# Side-chain changes in a minibinder for a MOSC domain-containing protein

The target is a bacterial MOSC domain-containing protein.

Target sequence: MKQSKVYAVIQGKMAPGVITRDGFLGEDRRNLVDILTTDDGEARRLGYGHQDIARRMVELRDAGLSGLGEFLDVAPHFEVRVDSVRGKLPCPFGDPGIFQKTNTTVRNKRLGREVTYTDLHIHLIGSHGFYEGKGSPFRLEPAELAEVLEAEKGLV

Starting binder: QRVNGLSREEFLEELQELEAFLARLYEEEIEDKEDLKEQAKKMAKMFAKLGVDEGFADEVLREIDESDDPEEVIARKLEEGLAEVYANLEAL

A model of the two together, with the target as the first chain:
Amino acid sequence: MKQSKVYAVIQGKMAPGVITRDGFLGEDRRNLVDILTTDDGEARRLGYGHQDIARRMVELRDAGLSGLGEFLDVAPHFEVRVDSVRGKLPCPFGDPGIFQKTNTTVRNKRLGREVTYTDLHIHLIGSHGFYEGKGSPFRLEPAELAEVLEAEKGLV
Amino acid sequence: QRVNGLSREEFLEELQELEAFLARLYEEEIEDKEDLKEQAKKMAKMFAKLGVDEGFADEVLREIDESDDPEEVIARKLEEGLAEVYANLEAL
Repeated sequence: MKQSKVYAVIQGKMAPGVITRDGFLGEDRRNLVDILTTDDGEARRLGYGHQDIARRMVELRDAGLSGLGEFLDVAPHFEVRVDSVRGKLPCPFGDPGIFQKTNTTVRNKRLGREVTYTDLHIHLIGSHGFYEGKGSPFRLEPAELAEVLEAEKGLV
Repeated sequence: QRVNGLSREEFLEELQELEAFLARLYEEEIEDKEDLKEQAKKMAKMFAKLGVDEGFADEVLREIDESDDPEEVIARKLEEGLAEVYANLEAL
């Protein structure tokens, strides 16, 4: 799909060395508009809203904050660890705000699976439906993320 | 409506530049006090474009000179400046 100049500028900020060392897209060569459209369609087909996923990410991160960098038991069957490192990152889409480099690791003991996400992921998913590019080391597959976190399905 | 002569769109463009500068600054581990002051001057000019009083720069530099922990001063003053910038954005 053709993309506008606005999306081309945004995608340019996702390149390695602009905002982050590795960038946001990994080996994904698609136009950003196609990445967004494809992941949005997948999430909707599975019954998830991006904002519902992002809300769940916030809930689990907030529940883990008092663990002070150690895993904390979070009812009913999660363990959550929240770490922060020095530094902050801007939104590549140009939204105002600068985001703490915070990593949240959620273990789902019922499923025997875990996922790690950042404060910037939460913003990108919630505001833009952006899960990073395929092949990015920070790529989060919408279905896996929603399943591991046990996100609520959106309204149908 | 405008802040320091900028429309909302113009303000957001300058804010993107400030936020990019700050992200790079956070990545650097600058230990030399004079290098920190040089970065603080650049930062203060960017804040001024976004409506933060230019006296802020002098305040930051003075607090750096008076502190045993100039990195803490920078971090704290950045939070203060950003709070004012985001308040200015809300006015648009």

Every structure and outcome here is a computed prediction, not a measurement.

## Candidate 1: L12W

Q: Each candidate is compared with its parent, the best design so far, initially the starting binder. Binder Leu12, in helix 1, rests against target Pro96. What does L12W do to the predicted strength of the complex?

A: It weakens it, and the binder can no longer be placed reliably. Tryptophan is probably too bulky to sit against the proline ring as leucine does.

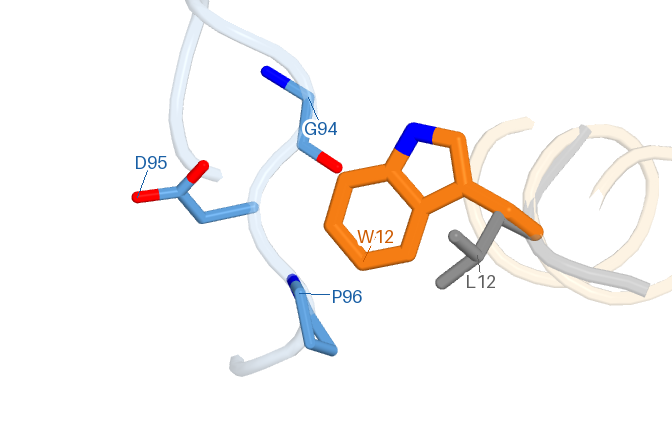
L12W on the parent's pose near target Gly94, Asp95 and Pro96, with the old side chain gray, the new one orange and target residues blue. Dashes in these pictures mark polar contacts in a single prediction; the text counts only contacts that most of the models share.

## Candidate 2: L89K

Q: Binder Leu89, in helix 4, also touches target Pro96. Is L89K expected to strengthen, weaken or preserve binding?

A: Weaken, by this estimate, and the binding geometry becomes uncertain. Proline offers a nonpolar surface, so lysine's charge likely finds no partner there.

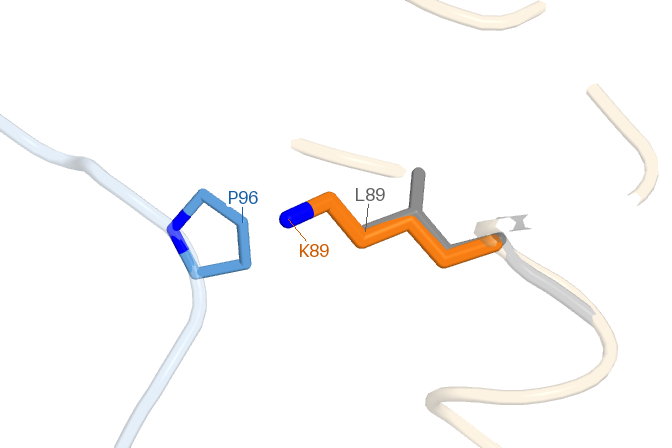
L89K on the parent's pose, beside target Pro96.

## Candidate 3: E27W

Q: Binder Glu27, in helix 1, forms a salt bridge with target Lys101. Does E27W improve predicted binding over the parent?

A: No, predicted binding declines, and no dependable arrangement emerges. Losing the charge pair, adding a large ring, or both could be responsible.

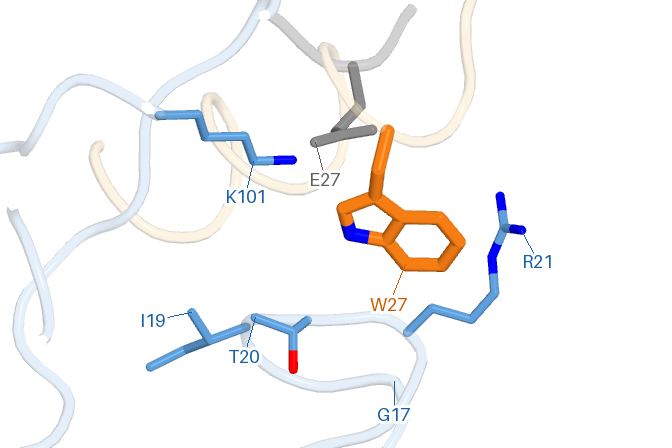
E27W with target Gly17, Ile19, Thr20, Arg21 and Lys101.

## Candidate 4: Y26Q

Q: Binder Tyr26, in helix 1, lies against target Gly87 and Lys88. True or false: Y26Q is predicted to cost some binding.

A: True, predicted binding drops, leaving the binder's position in doubt. Flexible, polar glutamine probably cannot cover this loop as a flat aromatic ring does.

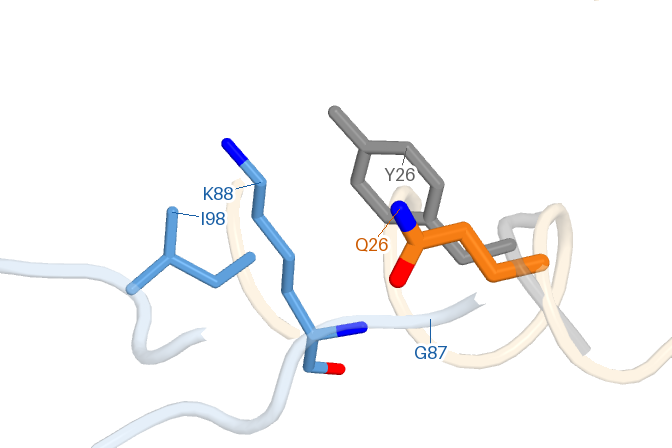
Y26Q on the parent's pose, near target Gly87, Lys88 and Ile98.

## Candidate 5: A23Y

Q: Binder Ala23, in helix 1, sits against target Pro90. What does A23Y do to the modelled strength of the complex?

A: It weakens it, with no trustworthy fit between the chains. The helix may pass too close to the target loop to admit a tyrosine.

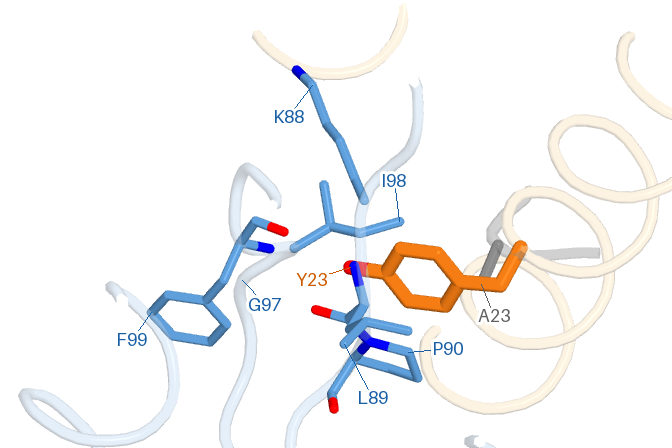
A23Y on the parent's pose, near target Lys88, Leu89, Pro90 and Ile98.

## Candidate 6: A23L

Q: A23L replaces the same binder alanine, next to target Pro90, with leucine. Is binding estimated to strengthen, weaken or hold?

A: It weakens, by this estimate, and the docking is unresolved. Leucine is smaller than tyrosine and wholly nonpolar, yet apparently still too large.

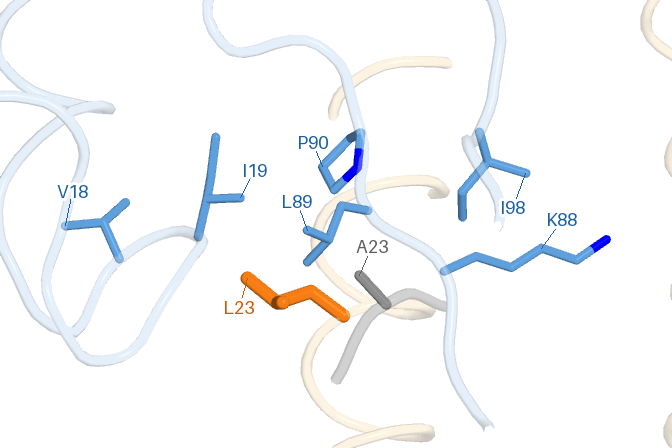
A23L on the parent's pose, near target Ile19, Leu89, Pro90 and Ile98.

## Candidate 7: A23I

Q: Isoleucine branches nearer the backbone than leucine does. Where binder Ala23 meets target Pro90, does A23I improve on the parent's predicted binding?

A: No, predicted binding falls, and the interface is poorly defined. Tyrosine, leucine and isoleucine all trail alanine, which suggests that space is the limit, whatever the shape.

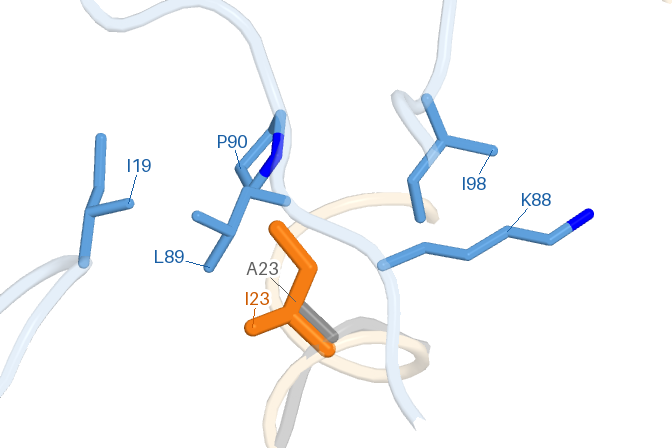
A23I on the parent's pose, near target Ile19, Leu89, Pro90 and Ile98.

## Candidate 8: Y86F

Q: Binder Tyr86, in helix 4, covers target Gly97. True or false: Y86F, which removes only the hydroxyl, would reduce predicted binding.

A: True, and the computed complex becomes unreliable. The parent's contacts do not explain this, since phenylalanine keeps the ring, but the hydroxyl seems to matter.

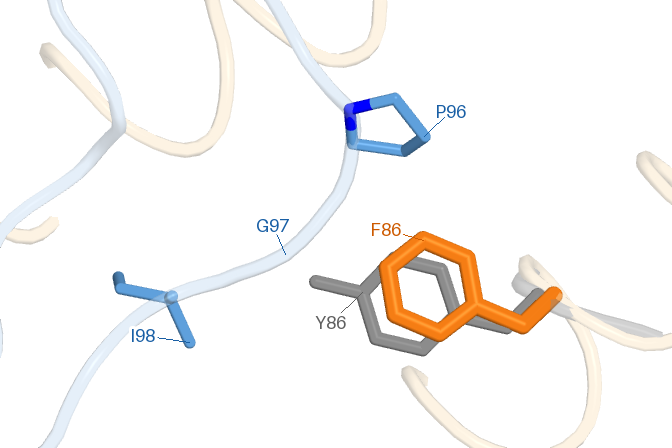
Y86F on the parent's pose, beside target Pro96, Gly97 and Ile98.

## Candidate 9: Y86M

Q: Y86M swaps that binder tyrosine over target Gly97 for a flexible, sulfur-containing chain. What happens to the predicted strength of the complex?

A: It falls, and the binder's placement is unclear. Methionine and phenylalanine both lack the hydroxyl, so nonpolar bulk alone appears insufficient here.

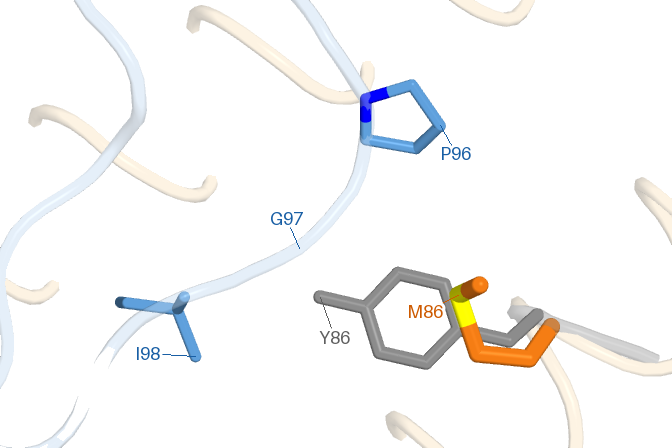
Y86M on the parent's pose, beside target Pro96, Gly97 and Ile98.

## Candidate 10: L12F

Q: Binder Leu12 contacts target Pro96 from helix 1. Is L12F expected to strengthen, weaken or preserve binding?

A: Weaken, by this estimate, with no convincing bound arrangement. Together with L12W, this suggests that aromatic rings fit this spot less well than leucine.

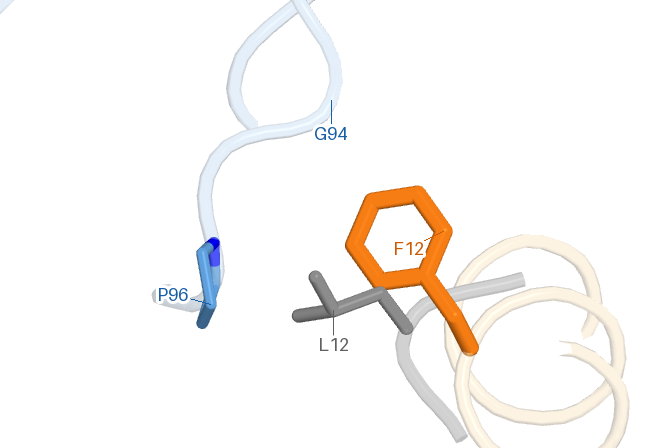
L12F with target Gly94 and Pro96.

## Candidate 11: E19F

Q: Binder Glu19, in helix 1, touches target Gly97 and hydrogen-bonds to its backbone. Is the E19F version predicted to bind better than the parent?

A: No, predicted binding declines, and the new contacts cannot be trusted. Phenylalanine cannot replace that hydrogen bond, and its ring may also crowd the loop.

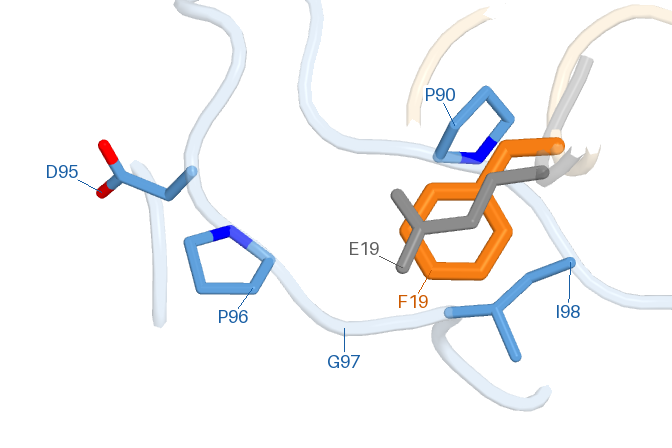
E19F on the parent's pose, near target Pro90, Pro96, Gly97 and Ile98.

## Candidate 12: A20I

Q: Binder Ala20, in helix 1, only grazes target Pro90. True or false: A20I would cost some predicted binding.

A: False; the predicted gain is large, and this candidate becomes the parent. Binder Ile20 nestles against target Ile19. Nearby, binder Gln16 loses its contact with target Gly94 and gains a hydrogen bond to the backbone of target Cys91. Isoleucine probably fills a nonpolar gap that alanine leaves open, and may settle the helix more snugly. The same substitution loses ground at binder position 23, so an alanine's surroundings seem to decide whether it can grow.

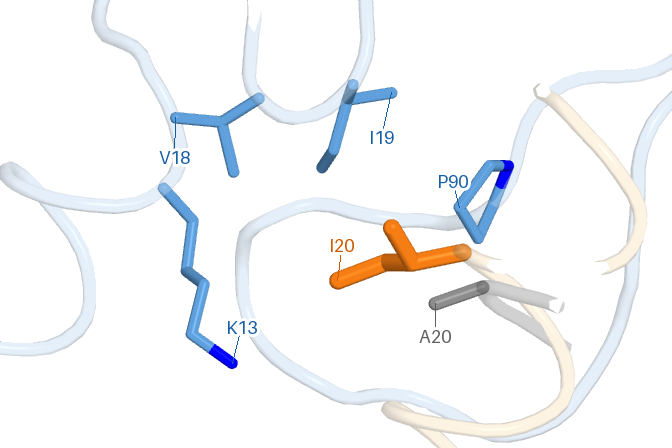
A20I with target Lys13, Val18, Ile19 and Pro90.

## Candidate 13: E19S

Q: In the A20I parent, binder Glu19 touches target Pro90 and Gly97 and keeps its hydrogen bond to the Gly97 backbone. What does E19S do to the complex's predicted strength?

A: It weakens it greatly, leaving the docking uncertain. Serine is polar but probably too short to reach that backbone. Taken with E19F, this points to a need for both reach and hydrogen bonding.

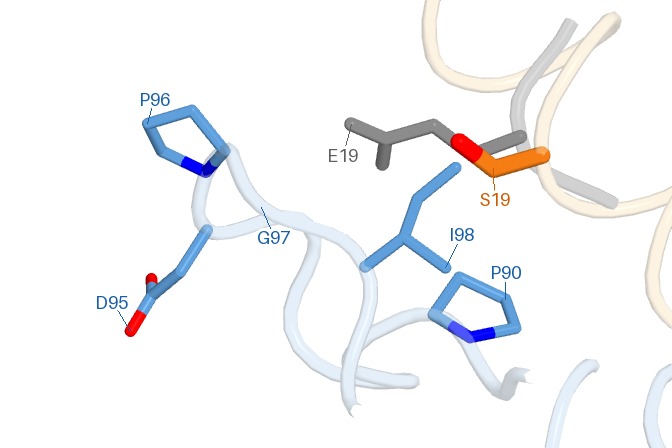
E19S with target Pro90, Asp95, Pro96, Gly97 and Ile98.

## Candidate 14: E29D

Q: Binder Glu29, in a loop, makes only glancing contact with target Arg86. Is E29D estimated to strengthen, weaken or preserve binding?

A: It roughly preserves it, by this estimate, and the change is not kept. Binder Asp29 has no consistent partner on the target. Shortening a peripheral side chain while keeping its charge probably disturbs little.

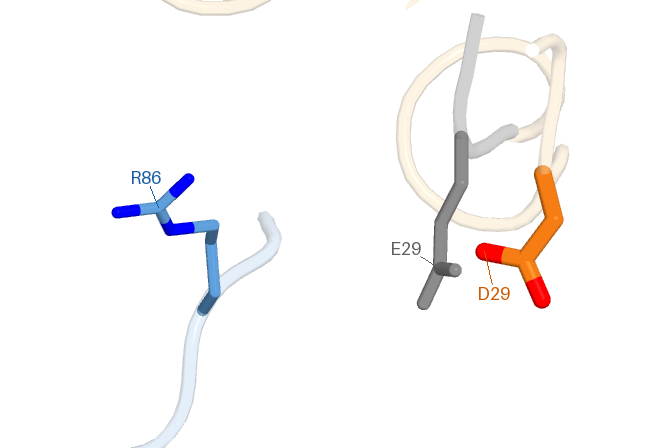
E29D with target Arg86.

## Candidate 15: A75D

Q: Binder Ala75, in helix 4, makes no lasting contact with the target. Compared with the parent, does A75D improve predicted binding?

A: Yes, predicted binding improves, and A75D joins A20I in the parent. Binder Asp75 presses against target Arg86 and forms a salt bridge with it. Elsewhere, binder Leu22 now meets target Ile98, binder Tyr26 reaches target Arg86, and binder Tyr86 hydrogen-bonds to the backbone of target Ile98. Pairing the carboxylate with the positive arginine plausibly steadies the wider interface.

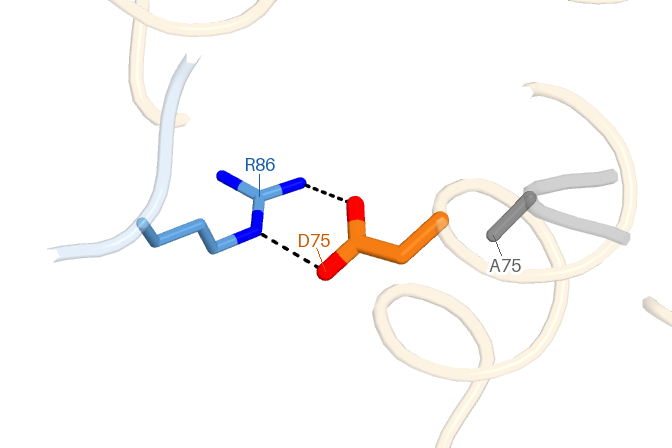
A75D with target Arg86.

## Candidate 16: L22I

Q: Binder Leu22, in helix 1, leans on target Ile98. True or false: L22I is expected to sacrifice some binding.

A: False; predicted binding rises, and the change is kept. Binder Ile22 retains target Ile98 and adds a contact with target Lys88. Binder Asp75 loses its close packing against target Arg86 but keeps the salt bridge. Leucine and isoleucine are the same size, so the gain likely reflects shape, perhaps a better fit against the lysine's nonpolar stem.

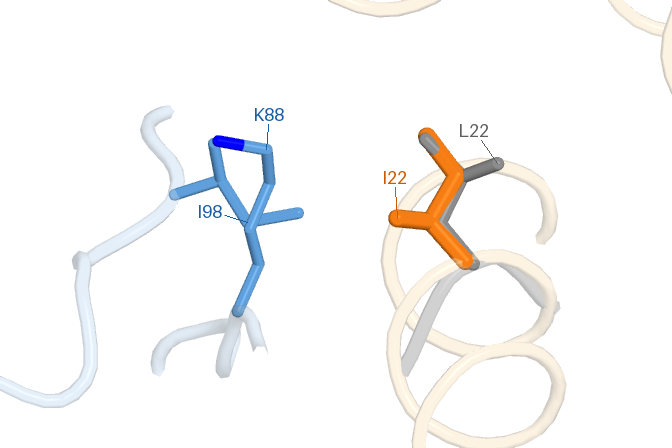
L22I with target Lys88 and Ile98.

## A20I, A75D and L22I together

The best design overall carries these three changes and is predicted to bind far better than the starting binder, with a confidently modelled interface.

Final sequence: QRVNGLSREEFLEELQELEIFIARLYEEEIEDKEDLKEQAKKMAKMFAKLGVDEGFADEVLREIDESDDPEEVIDRKLEEGLAEVYANLEAL

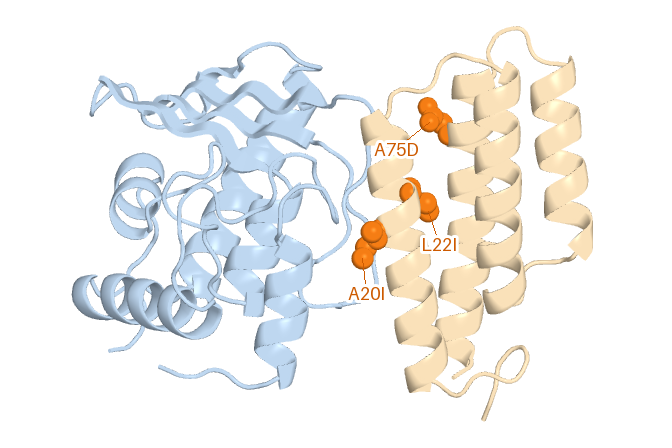
The whole final complex, with the target pale blue, the binder pale orange and side chains that differ from the start as orange spheres.

## What this target wants from a binder

The predictions favor helices 1 and 4 lying against the target's loops, chiefly from Arg86 to Ile98. Aliphatic side chains supply much of the packing: binder Leu12, Leu15 and Leu89 on target Pro96, binder Ile20 on target Ile19, and binder Ile22 on target Lys88 and Ile98. Small alanine is preferred at binder position 23.

The favored polar groups have specific partners. Binder Gln16, Glu19 and Tyr86 hydrogen-bond to the target backbone at Cys91, Gly97 and Ile98, respectively. Binder Glu71 and Asp75 pair with target Arg86, while binder Tyr26 covers target Arg86 through Lys88.

On the binder, the predictions argue against aromatic rings at 12, phenylalanine or serine at 19, bulk at 23, glutamine at 26, tryptophan at 27, losing the tyrosine hydroxyl at 86, and lysine at 89. They favor adding nonpolar bulk where there is room, and charge where an opposite charge is within reach.